Designing a minibinder against Mini-ribonuclease 3

The surface in question belongs to Mini-ribonuclease 3 from Lachnospiraceae. It consists of helices bearing both hydrophobic and acidic side chains, bordered by largely polar loops, and a helical binder of 93 residues lies across it.

Target sequence: MEEGMMDLYSSIKERFTLPDVDLRTYSPLALAFLGDGVFEILIRTLIVGEGNLGAGNLHGYSAHIVKASSQRQLLEAVEEELTEEETDIYRRGRNAKSPTRSKNASMADYRIATGYEVLLGYLYLQGKQDRIFELVDLGLRRTGLWRRRS

Starting binder: SEEYDELNALMDKFLKMFPDPKAEKILEKIKALGDKPAPPEDLVALYKFVEKTARKNIFDIKAQIAAHQLKKLIDGKLENYDEEVVEKLLASN

Every structure here, like every gain, loss or tie, is computed rather than measured.

At the start, binder helix 4 runs over target Leu29, Phe33, Tyr110 and Glu117, while helix 1 reaches the target loop around Asn104. Each trial alters the incumbent, the best design so far. Changed residues always belong to the binder, and the partners they touch belong to the target.

Problem 1. Asn8Phe changes a helix 1 residue with no lasting target contact, and Glu87Phe a helix 5 residue that grazes His59 and Ala63. Claim: the variant and the starting design are predicted to bind about equally. True or false?

Solution. False; the variant is predicted to bind better and becomes the incumbent. Phe87 rests against His59, while Phe8 finds no partner. Ring packing may explain the gain, though neither change is tested alone.

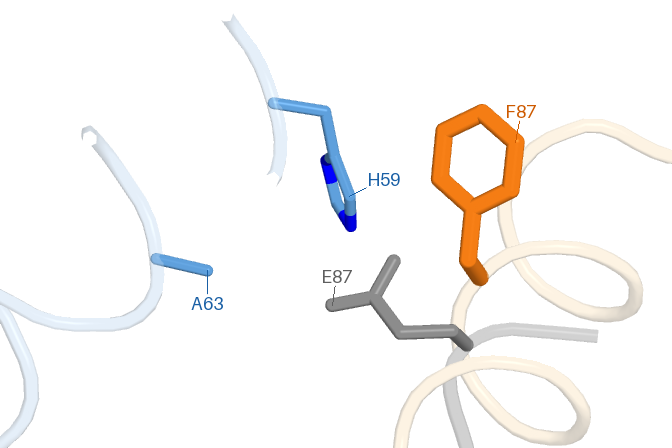
Glu87Phe beside target His59 and Ala63, with the old side chain gray, the new one orange and target residues blue. Dashes in these pictures mark polar contacts in a single prediction; the description keeps to bonds found in a majority of the models.

Problem 2. Glu3, in helix 1, brushes Asn104. In helix 4, Gln69 lies against Leu29, and Lys72 hydrogen-bonds to Gln71, leans on Tyr110 and forms a salt bridge with Glu117. Do you think Glu3Asp, Gln69Leu and Lys72Arg push predicted affinity up or down?

Solution. Far down, and the incumbent stays. The variant cannot be placed reliably on the target, so its contacts cannot identify a culprit.

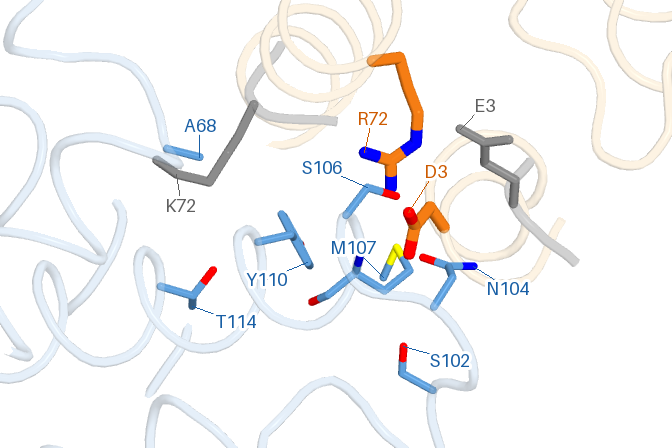
Lys72Arg and Glu3Asp, overlaid on the earlier design's pose, near target Asn104, Met107 and Tyr110.

Problem 3. Does Gln69Met alone, at the contact with Leu29, reduce predicted binding?

Solution. Yes, greatly, and it is discarded. No dependable binding arrangement emerges. Methionine is about as long as glutamine, so the polar amide may matter in a way the Leu29 contact does not reveal.

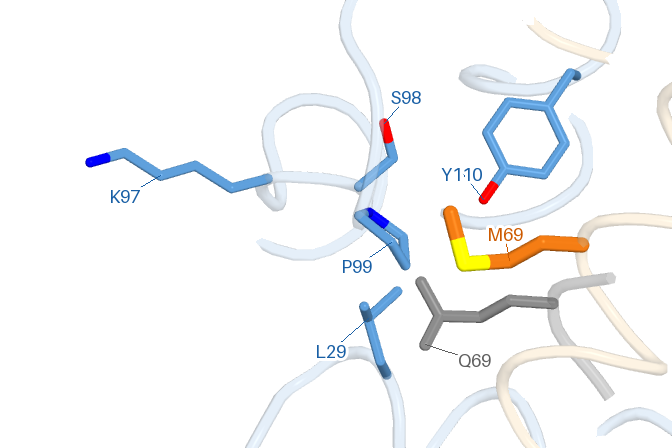
Gln69Met with target Leu29, Pro99 and Tyr110.

Problem 4. Glu6, in helix 1, forms a salt bridge with Lys97, Lys72 pairs with Glu117, and Lys77, in helix 4, skims Ser106. Are Glu6Gln, Lys72Asn and Lys77Leu likely to make the binder stickier?

Solution. No, it is predicted to be much less sticky, and the incumbent stands. Its placement becomes uncertain. Removing the charges behind those salt bridges is a plausible cause.

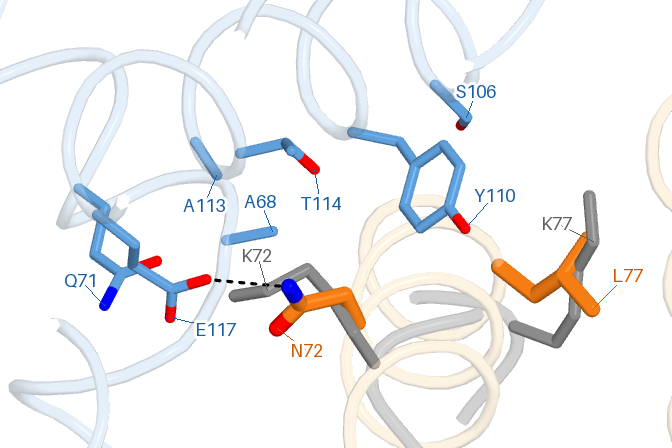
Lys72Asn and Lys77Leu with target Gln71, Ser106 and Glu117.

Problem 5. Glu3Arg, Lys72Phe and Phe87Trp alter the residues beside Asn104, Glu117 and His59, respectively. Claim: modelled binding stays about the same. True or false?

Solution. False; it is far weaker in the model, and nothing is kept. The complex has no trustworthy geometry. Phenylalanine cannot supply lysine's charge or hydrogen bond, although the other changes may share the blame.

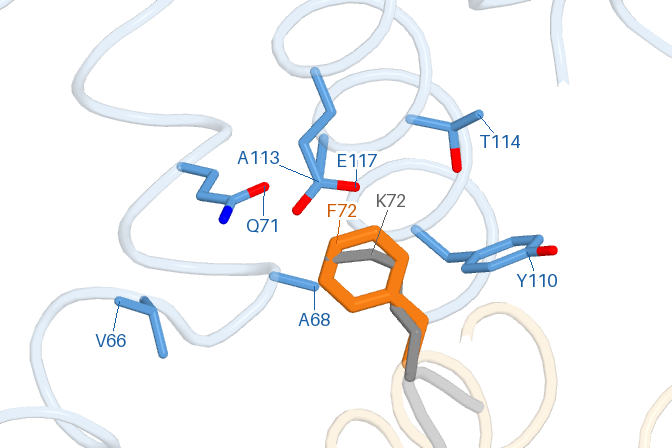
Lys72Phe with target Gln71, Tyr110 and Glu117.

Problem 6. Leu73, in helix 4, nestles against Met107 and Tyr110. Which way would you expect Leu73Val to move affinity?

Solution. Down, by the prediction, so leucine stays. Val73 keeps Tyr110 but loses Met107, probably because it is too short. New contacts from binder Glu6 to target Ser98, Pro99 and Thr100 do not make up the difference.

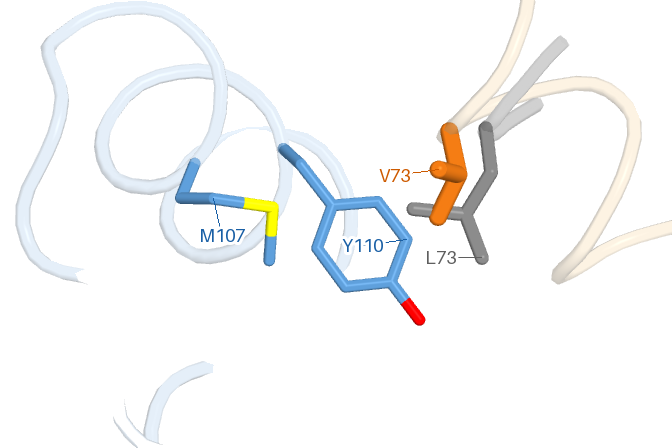
Leu73Val with target Met107 and Tyr110.

Problem 7. Leu73Phe enlarges that same neighbor of Met107 and Tyr110, and Lys77Ile replaces the lysine skimming Ser106. Does the pair reduce predicted binding?

Solution. No, it holds about level, and the incumbent remains. Phe73 reaches both partners, suggesting that a ring fits here, while Ile77 makes no lasting contact. Added contacts elsewhere, including binder Glu2 against target Met107, bring no clear benefit.

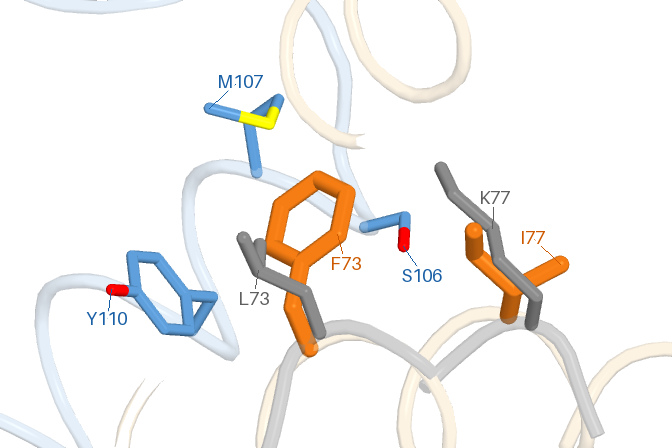
Leu73Phe and Lys77Ile with target Ser106, Met107 and Tyr110.

Problem 8. Lys72 pairs with Glu117, Leu73 meets Met107 and Tyr110, and Glu79, also in helix 4, lies against Lys67 and hydrogen-bonds to Ser69. Are Lys72Arg, Leu73Tyr and Glu79Arg likely to tighten the binder's grip?

Solution. No, the predicted grip is far looser, and all are dropped. The binder has no convincing placement. Arginine at 72 again accompanies a large loss, hinting that positive charge alone is insufficient, but Arg79 might also repel target Lys67.

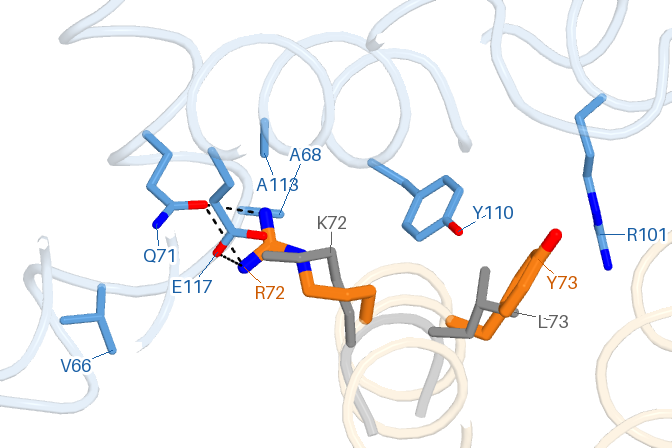
Lys72Arg and Leu73Tyr with target Arg101, Tyr110 and Glu117.

Problem 9. Lys72Asp changes the partner of Glu117, and Glu79Phe the partner of Lys67 and Ser69. Claim: variant and incumbent have similar computed affinity. True or false?

Solution. False; computed affinity falls steeply, and the incumbent stays. How the variant would sit is unclear. Aspartate probably repels Glu117, and a phenylalanine side chain cannot keep the hydrogen bond to Ser69.

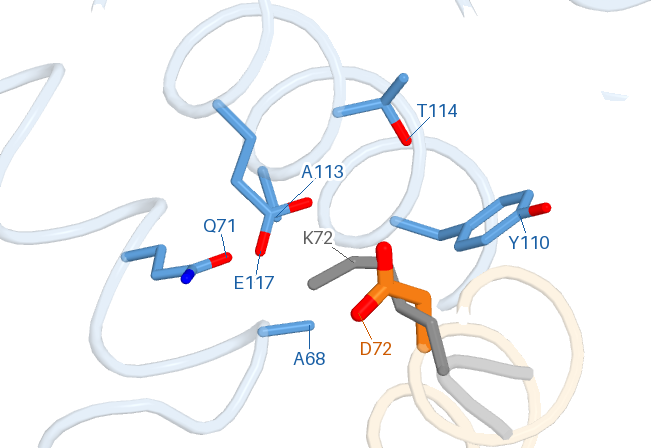
Lys72Asp with target Gln71, Tyr110 and Glu117.

Problem 10. Asp5 in helix 1 and Gly76 in helix 4 lack regular partners, while Leu73 touches Met107 and Tyr110. In your view, do Asp5Glu, Leu73Phe and Gly76Phe raise or lower predicted affinity?

Solution. They raise it, and all enter the incumbent. Phe76 settles against target Ala68, Met107, Asp109 and Tyr110, Phe73 keeps leucine's partners, and Glu5 stays unengaged. Binder Glu79 also gains a hydrogen bond to the backbone of target Ala68. Filling the space left by glycine seems the likeliest benefit, though no trial isolates it.

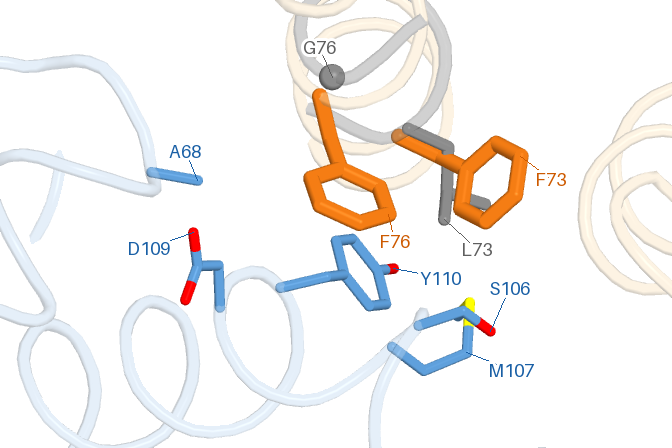
Gly76Phe and Leu73Phe with target Ala68, Met107, Asp109 and Tyr110.

Problem 11. Lys77 now has no persistent contact with the target. Does Lys77Ile weaken predicted binding?

Solution. No, it strengthens it and is carried forward. Ile77 has no persistent contact either. Binder Glu2 gains packing and a hydrogen bond with target Asn104, but nothing at position 77 itself explains the result.

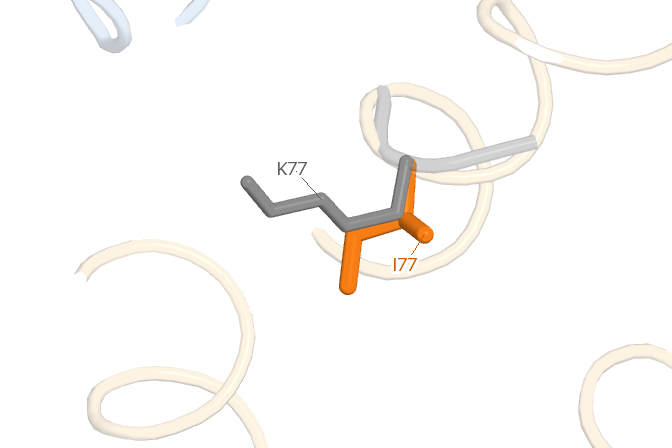
Lys77Ile, with no target residue close enough to draw.

Problem 12. Glu2, in helix 1, hydrogen-bonds to Asn104 and rests against it and Met107. Lys13 in helix 1 and Asp75 in helix 4 have no stable partners. Are Glu2Phe, Lys13Phe and Asp75Gly likely to make the binder stickier?

Solution. Yes, it is predicted to be stickier and takes over as incumbent. Phe2 lies against Asn104 without the hydrogen bonds, Phe13 and Gly75 remain unengaged, and binder Phe76 renews its contact with target Ala68. These contacts do not show which change helps.

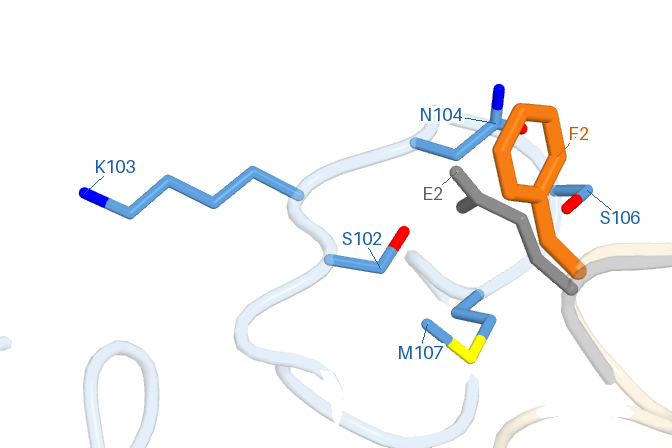
Glu2Phe with target Asn104, Ser106 and Met107.

Problem 13. Phe2 touches Asn104, Glu3 now hydrogen-bonds to Ser106, and Glu5 grazes Thr100. Claim: Phe2Tyr, Glu3Asp and Glu5Ala leave predicted binding about equal. True or false?

Solution. False; the variant is predicted to bind worse and is set aside. Tyr2 loses Asn104, Asp3 only brushes Asn104 and Met107, and Ala5 still grazes Thr100. Binder Glu6 also parts from target Met107. Aspartate may be too short to reach Ser106.

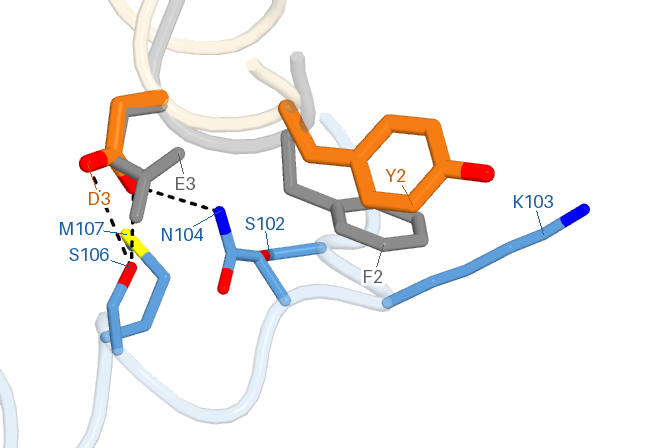
Phe2Tyr and Glu3Asp with target Asn104, Ser106 and Met107.

Problem 14. Glu6 now hydrogen-bonds to the backbone and side chain of Thr100 and lies against it and Met107. Gln69 still meets Leu29. Would you say Glu6Ser and Gln69Met send computed affinity up or down?

Solution. Sharply down, so neither is kept. Ser6 touches Thr100 without hydrogen bonding, and Met69 touches Leu29 and Pro99. Binder Ala9 and Phe76 lose target Pro99 and Ala68, respectively. Both changes may contribute, since serine has less reach and Gln69Met was costly alone.

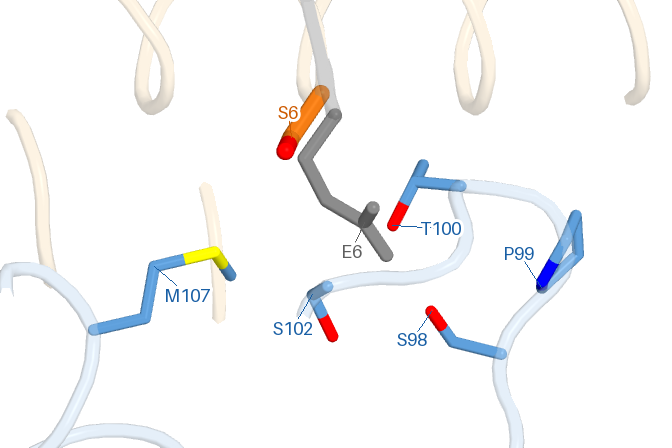
Glu6Ser with target Pro99, Thr100 and Met107.

Problem 15. Binder His68, in helix 4, sits against Ala32, Phe33 and Asp36 and hydrogen-bonds to Glu117. Does His68Asp reduce predicted binding?

Solution. Yes, severely, and histidine stays. Asp68 still touches Phe33 and Asp36 but loses Ala32 and the bond to Glu117, and binder Glu6, Ile61 and Lys72 lose packing too. Repulsion from the nearby Asp36 probably unsettles the interface.

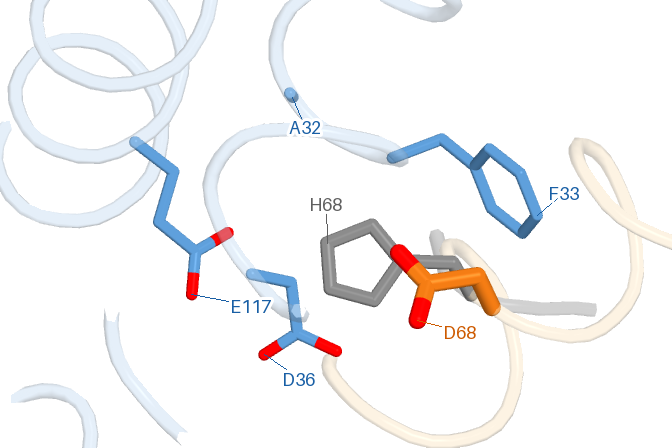
His68Asp with target Ala32, Phe33, Asp36 and Glu117.

Problem 16. Glu6Asp keeps the charge of the residue bonded to Thr100 and shortens it by one carbon. Is the binder likely to be stickier?

Solution. No, it is expected to be far less sticky, and the incumbent holds. Asp6 only skims Thr100, Arg101, Ser102 and Met107, while binder Glu3 and Ala9 lose target Ser106 and Pro99, respectively. As with serine, lost reach seems to be the trouble.

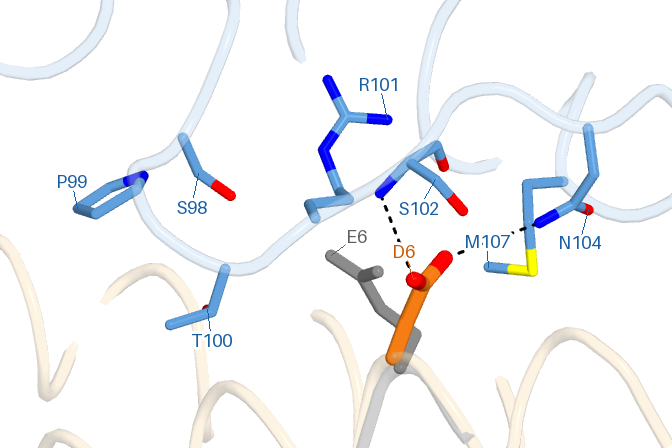
Glu6Asp with target Thr100, Arg101, Ser102 and Met107.

Problem 17. Glu3Tyr replaces the residue hydrogen-bonded to Ser106. Claim: modelled binding matches the incumbent's. True or false?

Solution. False; modelled binding is weaker, and glutamate stays. Tyr3 merely brushes Ser106, suggesting that it, like aspartate, cannot reproduce glutamate's hydrogen-bond geometry.

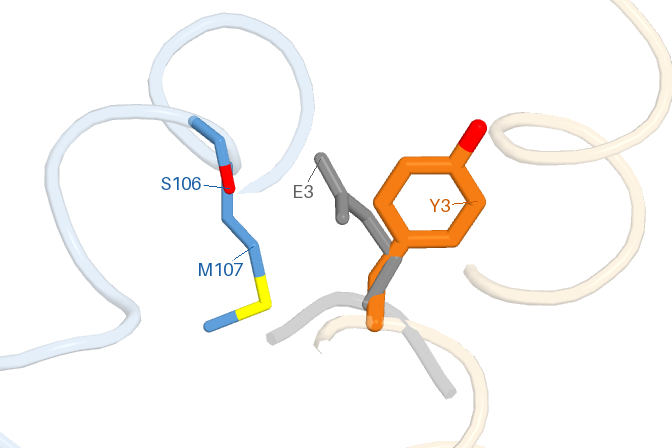
Glu3Tyr with target Ser106 and Met107.

The best design overall comes from trial 12 and carries Glu2Phe, Asp5Glu, Asn8Phe, Lys13Phe, Leu73Phe, Asp75Gly, Gly76Phe, Lys77Ile and Glu87Phe. It is predicted to bind far better than the start, with a confidently modelled interface.

Final binder: SFEYEELFALMDFFLKMFPDPKAEKILEKIKALGDKPAPPEDLVALYKFVEKTARKNIFDIKAQIAAHQLKKFIGFILENYDEEVVFKLLASN

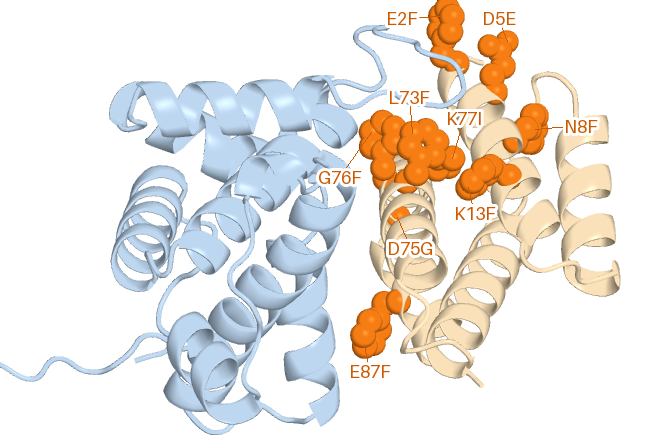
The final complex, with the target pale blue, the binder pale orange and side chains that differ from the start as orange spheres.

The predictions favor an interface built on binder helix 4. Its Ile61, Gln64, Ile65 and Gln69 cover the target's Leu29 and Phe33 patch, and its His68 and Lys72 engage target Glu117. Every variant lacking Lys72 fares far worse, although each carries other changes. Large hydrophobic side chains at binder positions 73 and 76 appear to suit target Met107 and Tyr110. At the edges, the models favor glutamates at binder positions 3 and 6, reaching target Ser106 and Thr100, and accommodate phenylalanines at 2 and 87, against target Asn104 and His59. They argue against an acid at binder position 68, methionine at 69, valine at 73, tyrosine at 3 and shorter side chains at 6.